# Mutations in an antibody Fv designed against a Corchorus olitorius pectinesterase inhibitor

The starting design is an antibody Fv modelled against the N-terminus and adjoining helices of a pectinesterase inhibitor from Corchorus olitorius.

Target: MVCTQRYDNALYALNMTAIPAFDEKNYYEAYHAVSIAGHCATTCNDVCNEGGLTMFQQHNNEIYAFTSVVQSLLIKLVPADQL

Starting design: VH: QVQLTESGPGLVAPSQSLSITCTVSGFSLTDDEVHWVRQPPGKGLEWLVVIDFDDAKEYNSALKSRLSISKDNSKSQVFLKMNSLQTDDTAMYYCARLSRETYWGQGTTLTVSS VL: DIELTQSPATLSVTPGDSVSLSCRASQSIEFFLHWYQQKSHESPRLLIKYAKTLESGIPSRFSGSGSGTDFTLSINSVETEDFGMYFCQQSGGDEPTFGGGTKLEIK

Computed backbone of the complex, before any changes:
Amino acid sequence: MVCTQRYDNALYALNMTAIPAFDEKNYYEAYHAVSIAGHCATTCNDVCNEGGLTMFQQHNNEIYAFTSVVQSLLIKLVPADQL
Amino acid sequence: QVQLTESGPGLVAPSQSLSITCTVSGFSLTDDEVHWVRQPPGKGLEWLVVIDFDDAKEYNSALKSRLSISKDNSKSQVFLKMNSLQTDDTAMYYCARLSRETYWGQGTTLTVSS
Amino acid sequence: DIELTQSPATLSVTPGDSVSLSCRASQSIEFFLHWYQQKSHESPRLLIKYAKTLESGIPSRFSGSGSGTDFTLSINSVETEDFGMYFCQQSGGDEPTFGGGTKLEIK
């Protein structure tokens, strides 16, 4: 359950939650699901660093950076009363 | 077709160690994680440990001092060792893949008894 | 660790009844909750993944709902093959944990 489960969690959050929410114009839920996916990558780094395994650290950093960019775009669509 | 199969000693005396093997087929240990989960008779499931594709490991925090896990990717085998066995370690022991598509082995029974 | 509390411990029903099984997490696990069925002398079988997604090959009478800390497995019109144990399992925390189970038995 180290990185493999966390990557699966992230893919589900993106494909099965964020995208459908965006398609329904539920931009807060899309934003939140993208945030969940980004945190899966940072959590994976935390566990691997504790074990001294850093071979995927740049990959996880790139996932987090990408999800952060997507969040910055989505926040512009979220109604102010949901913030 | 994905398959996991456990093999172990069946009966072990208290204070000794458990060693059990999970042999996998239909996927590579370089591509996914393998978990160990146990179930005492008539009771629920208890997660023990996982080993991931990159040899990263995580242990049940309550049992960590007694558990070790390793694997041999070329033989498609995962090895569980558990030290200082007591009678309440009696259970069915499963290996499983719990991500993507879920697969469980049929389990191997361990009895800890004098 | 994240504790999962399942209730009730036992449900006695007649085939054709509709039932709901509860799983409560000690802290939020978002939607990272999965449901398993286990019949006597068998390995667990995945029914529902990520709270709501029905696994391939599982009958549509099974459904899942909830997020955060409160989750429900529903069986619409129980069939005789549905009797057995049901477990929830979370993948949102540092360690996976399982609930204590609910036994579904014939009345």

All structures and effects on binding are computational predictions, not measurements. Numbering is sequential along each chain; H: and L: mark the heavy and light chains, and unprefixed residues belong to the target.

The heavy chain holds the target's first residues: H:D52 hydrogen-bonds to T4 and the backbone of C3 and T4, and H:E33 to the Q5 backbone. H:F53 and H:D54 rest against F56. In the light chain, L:Y50 hydrogen-bonds to Q5, D8 and N9, the L:S91 backbone bonds to N9, and CDR-L1 covers a helical surface that includes Y12 and I36. Each step is compared with the baseline, the best design so far.

Step 1. L:F32W/L:Y50R underperforms the starting design by a wide margin in silico. Originally, L:F32 lies against N9 and I36, and L:Y50 bonds along the first helix. The variant cannot be placed reliably, so its contacts offer no explanation.

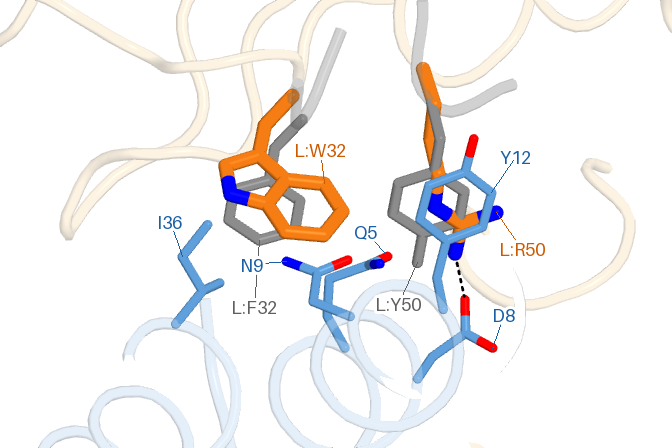
L:F32W/L:Y50R beside Q5, D8, N9, Y12 and I36, with old side chains gray, new ones orange and target residues blue. Here and below, any dashes link polar atoms that lie close in one sampled model; the description keeps to bonds found in a majority of the models.

Step 2. H:A56V/L:F32Y underperforms in silico. The valine reaches V47, while the tyrosine bonds to the N9 backbone but leaves I36, as does L:F31. H:E33 and L:Y50 also lose their bonds to Q5, and these losses may outweigh the new contacts.

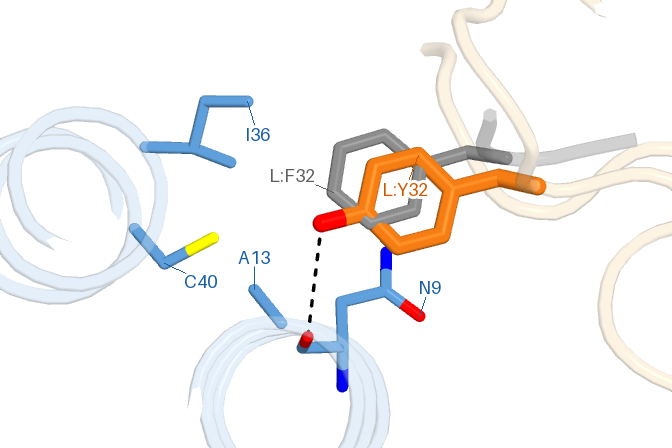
L:F32Y with N9, A13, I36 and C40.

Step 3. With H:R100I/L:F32P, the design greatly underperforms the baseline. The isoleucine engages D8, which the arginine only grazed, but the proline keeps N9 without reaching I36. Neighbouring CDR-L1 contacts also disappear, suggesting a disturbed loop.

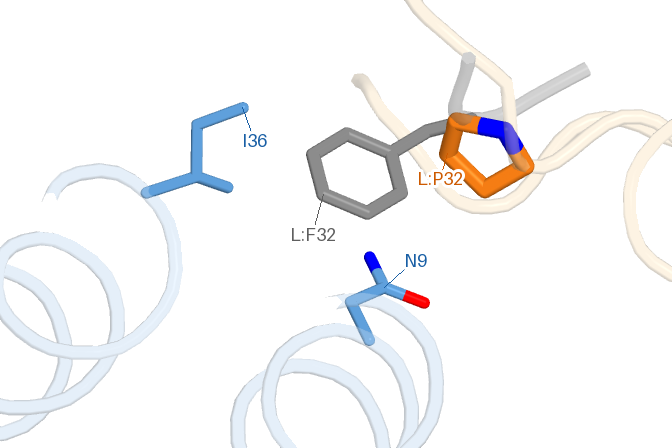
L:F32P with N9 and I36.

Step 4. H:F53I/L:F31M outperforms the starting design in silico and becomes the baseline. The isoleucine keeps F56 and adds M55, whereas the methionine retains Y12 and A13 but gives up T17 and I36. A branched aliphatic side chain may suit the hydrophobic M55–F56 patch, although neither mutation is tested alone.

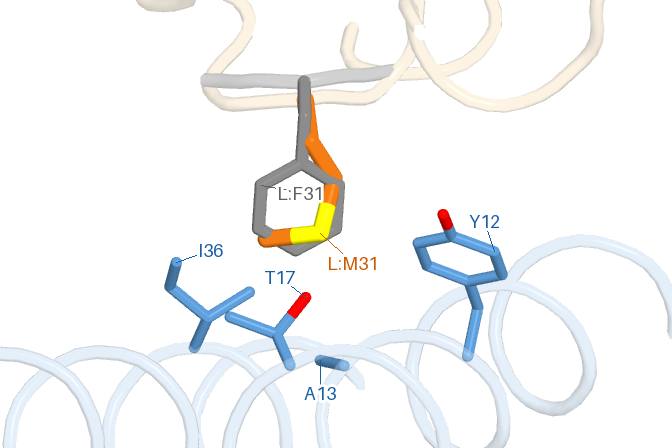
L:F31M with Y12, A13, T17 and I36.

Step 5. L:F32R/L:S91P severely underperforms the new baseline, and no dependable model of the complex emerges. Both original residues contact N9. Placing a charge beside I36 or constraining the CDR-L3 backbone could each be disruptive.

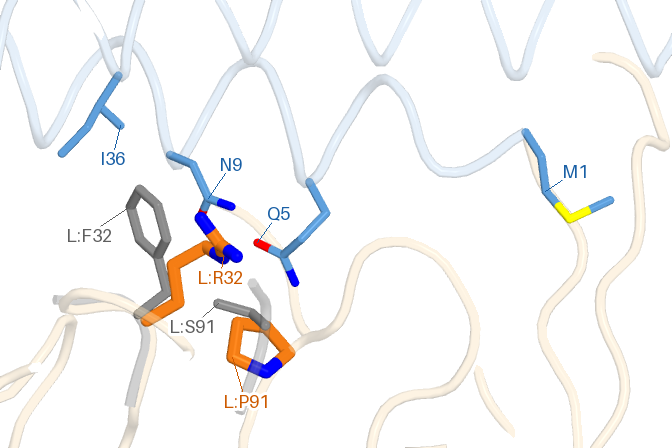
L:F32R/L:S91P with M1, Q5, N9 and I36.

Step 6. The pair H:E33S/L:Y50R underperforms in silico. The short serine loses the glutamate's bond to the Q5 backbone. The arginine still meets Y12 but lacks the tyrosine's bonds to D8 and N9, so the likely cost is a thinner polar network on both chains.

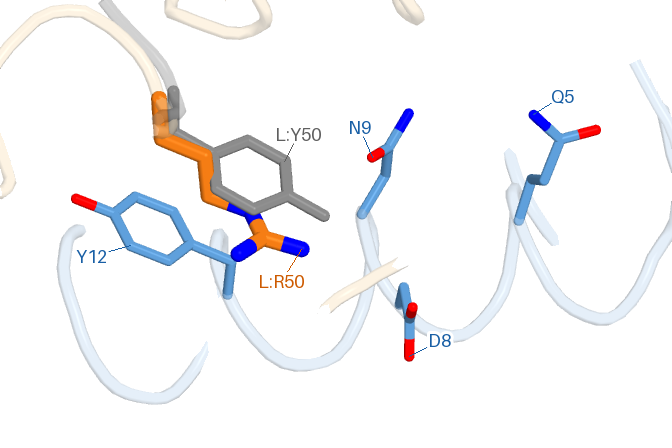
L:Y50R with Q5, D8, N9 and Y12.

Step 7. L:S91P/L:D94M underperforms by a large margin. In the baseline, L:D94 forms a salt bridge with R6 and a backbone hydrogen bond with M1; methionine trades these for contact with V47. The proline loses the bond to N9, and H:I53 leaves M55 and F56. The new contacts apparently cannot compensate.

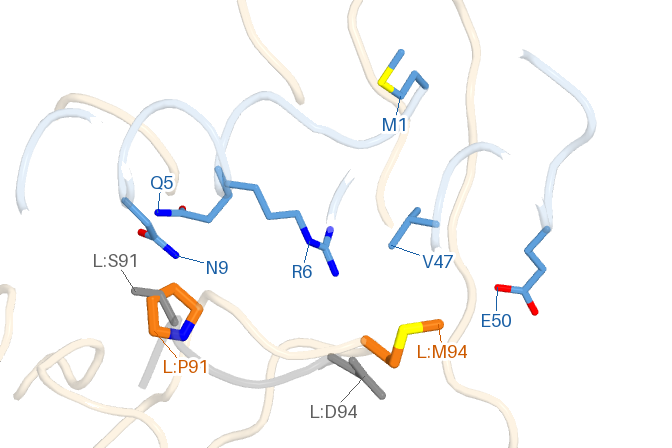
L:S91P/L:D94M with M1, Q5, R6, N9 and V47.

Step 8. H:E33D/L:G92N underperforms in silico. The aspartate bonds to T4 instead of the Q5 backbone, and H:D52 loses its bonds to C3 and T4. The asparagine, like the glycine, stays marginal. This suggests that length matters at H:33 even when charge is preserved.

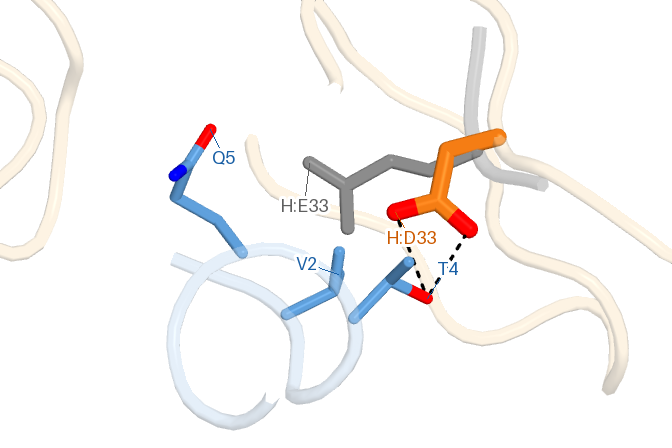
H:E33D with V2, T4 and Q5.

Step 9. L:S91N/L:P96I performs on a par with the baseline and is not retained. The asparagine keeps the backbone bond to N9, adds side-chain bonds to Q5 and N9, and touches M1, which L:96 no longer reaches. Gains and losses may cancel, as the extra hydrogen bonds bring no evident benefit.

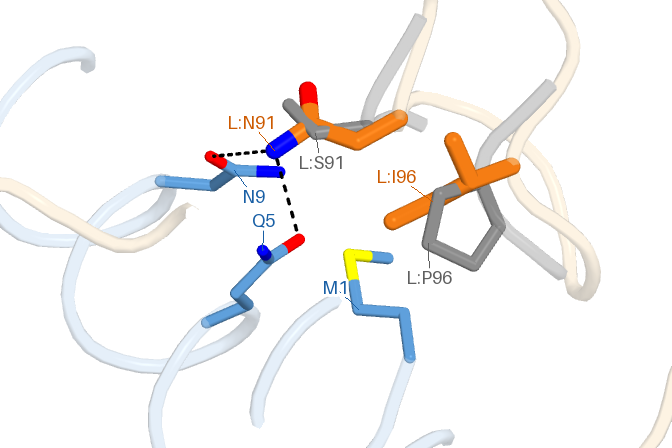
L:S91N/L:P96I with M1, Q5 and N9.

Step 10. In silico, H:I53E/L:G93F underperforms. The glutamate abandons M55 and F56 to bond with T4 and the M1 backbone, while the phenylalanine reaches the target's H39. H:E33 and H:D52 lose bonds to the Q5 and C3 backbone, respectively. A further acid here may unsettle its neighbours while leaving the hydrophobic patch less covered.

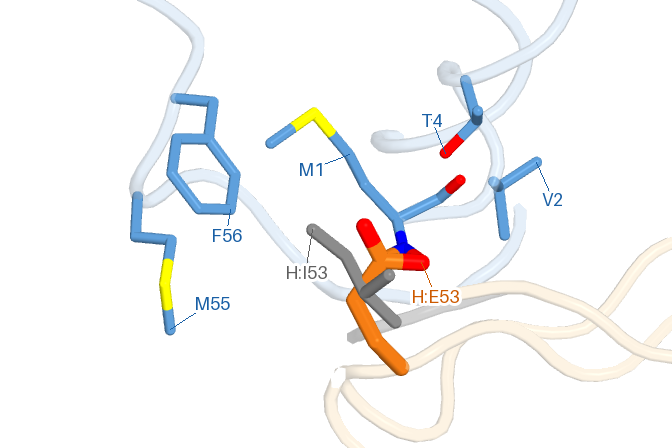
H:I53E with M1, T4, M55 and F56.

Step 11. H:D32L/L:G93D underperforms the baseline. Both positions only skim the target before and after mutation, so their own contacts do not explain the result. H:E33 loses its hold on T4 and Q5, hinting at an indirect effect.

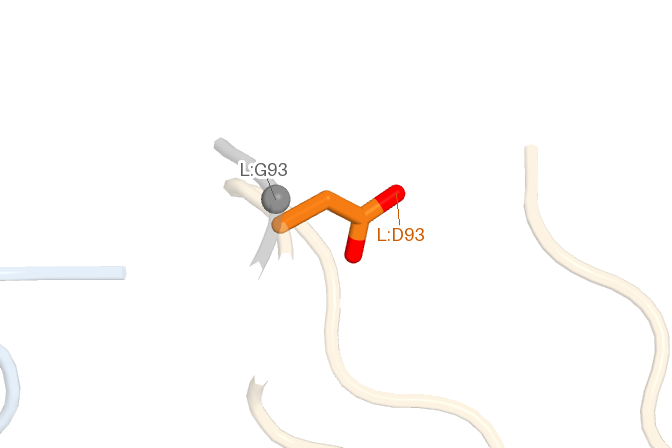
L:G93D, with no target residue near enough to be drawn.

Step 12. L:F32G/L:Y50L underperforms heavily in silico, and its placement on the target is uncertain. The mutations remove the rings that cover N9, Y12 and I36, along with the tyrosine's hydrogen-bonding hydroxyl, which plausibly deprives the interface of its centre.

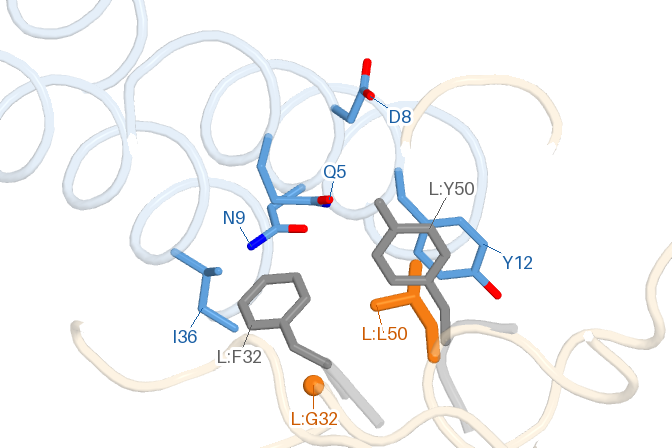
L:F32G/L:Y50L laid onto the baseline pose, with Q5, D8, N9, Y12 and I36.

Step 13. H:D52L/L:S91A greatly underperforms. Leucine still touches V2 but cannot reproduce the aspartate's hydrogen bonds to C3 and T4. Alanine keeps the backbone bond to N9 and loses contact with Q5. The missing carboxylate is a plausible cause, though the pairing leaves this open.

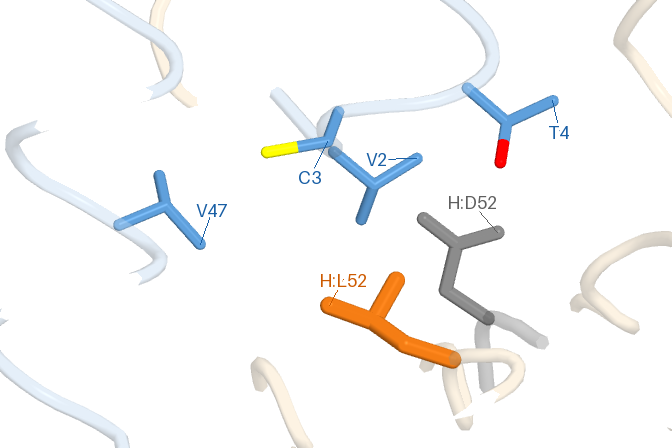
H:D52L with V2, C3, T4 and V47.

Step 14. L:M31F/L:P96L roughly matches the baseline, which stays unchanged. The restored phenylalanine regains T17 and I36, and leucine meets M1 as proline did. Broader contact from L:31 thus seems to add little, which tentatively points to H:F53I as the useful part of step 4.

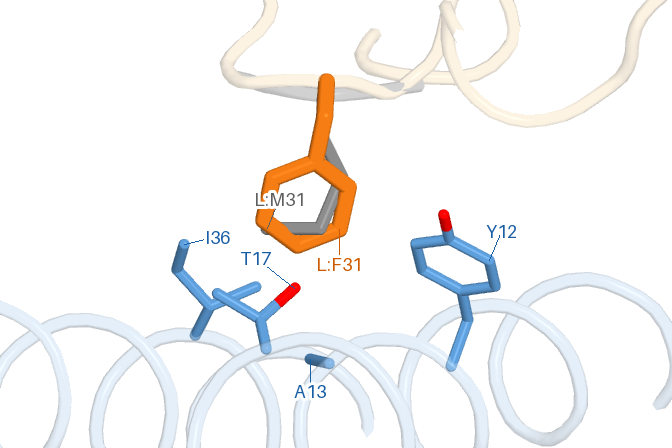
L:M31F with Y12, A13, T17 and I36.

Step 15. L:E30F/L:M31T outperforms the baseline in silico, and both mutations are carried forward. The glutamate bonded to the target's H32 and touched I36; the phenylalanine spreads across A13, T17, H32, A33 and I36. The threonine withdraws from A13 and only brushes Y12. A ring probably suits this largely nonpolar surface between helices, and its smaller neighbour may make room for it.

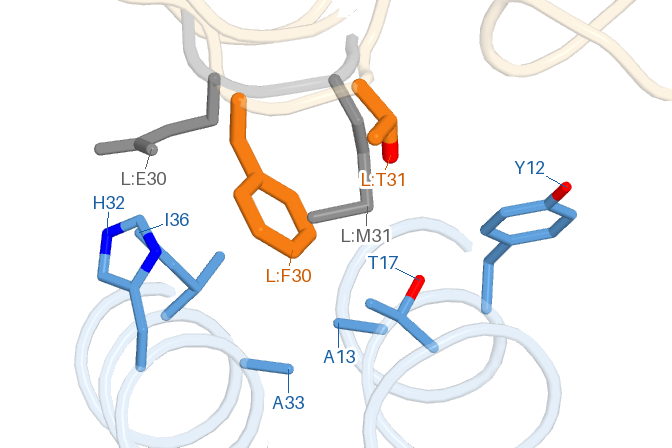
L:E30F/L:M31T with target residues Y12, A13, T17, H32, A33 and I36.

Step 16. Against this baseline, L:F32N/L:S91R underperforms by a wide margin. The asparagine keeps N9 but not I36. The arginine preserves the backbone bond to N9 while losing the serine's side-chain bond and its contact with M1. Lost nonpolar packing and added bulk may both contribute.

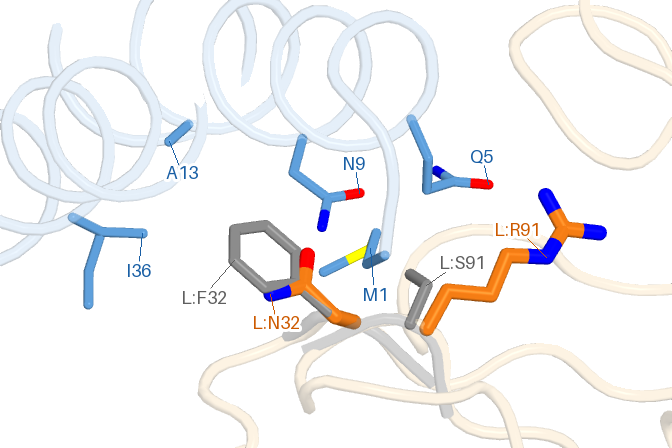
L:F32N/L:S91R with M1, Q5, N9, A13 and I36.

Step 17. H:L98F/H:S99K underperforms in silico. The phenylalanine remains at the fringe of Q5, like the leucine, and the lysine lies against D8, which the serine scarcely reached. No salt bridge appears, and the contacts do not account for the decline.

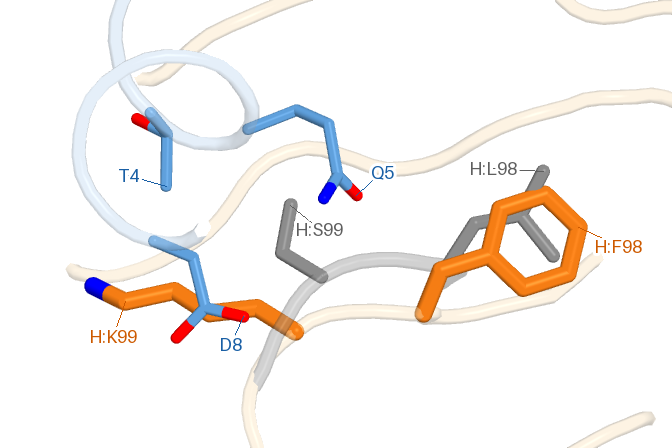
H:L98F/H:S99K with T4, Q5 and D8.

The best design overall comes from step 15 and carries H:F53I/L:E30F/L:F31T relative to the start. It outperforms the starting design in silico, with a confidently predicted interface.

Final design: VH: QVQLTESGPGLVAPSQSLSITCTVSGFSLTDDEVHWVRQPPGKGLEWLVVIDIDDAKEYNSALKSRLSISKDNSKSQVFLKMNSLQTDDTAMYYCARLSRETYWGQGTTLTVSS VL: DIELTQSPATLSVTPGDSVSLSCRASQSIFTFLHWYQQKSHESPRLLIKYAKTLESGIPSRFSGSGSGTDFTLSINSVETEDFGMYFCQQSGGDEPTFGGGTKLEIK

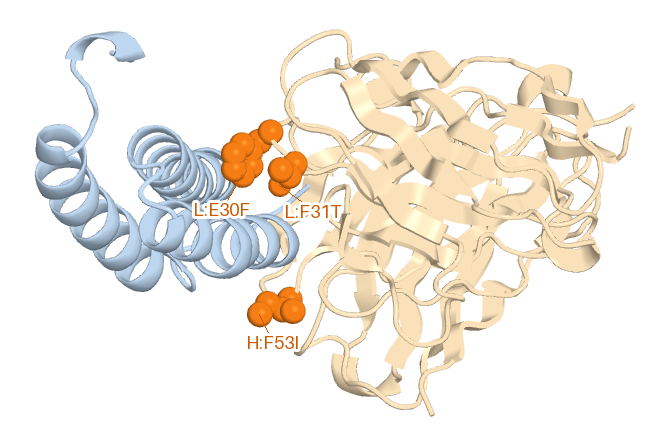
The final complex, with the target pale blue, the binder pale orange and the side chains that differ from the start as orange spheres.

The predictions favor a polar core flanked by hydrophobic contacts, although every mutation is tested in a pair and preferences at single positions are therefore inferred. In the core, they favor aspartate at H:52 and glutamate at H:33 to bond with C3 through Q5, tyrosine at L:50 along D8, N9 and Y12, and phenylalanine at L:32 between N9 and I36. A small polar residue, serine or asparagine, suits L:91, and aspartate at L:94 pairs with R6. On the flanks, they favor isoleucine at H:53 against M55 and F56, and phenylalanine at L:30 over A13, A33 and I36. L:31 and L:96 appear more tolerant.

Predicted binding falls in variants that replace L:F32 or L:Y50, shorten H:E33, remove the carboxylate of H:D52, put an acid at H:53, or place proline, alanine or arginine at L:91. Variants that enlarge L:G92 or L:G93 also fare worse. New contacts generally fail to help in these models when they come at the expense of the core hydrogen bonds.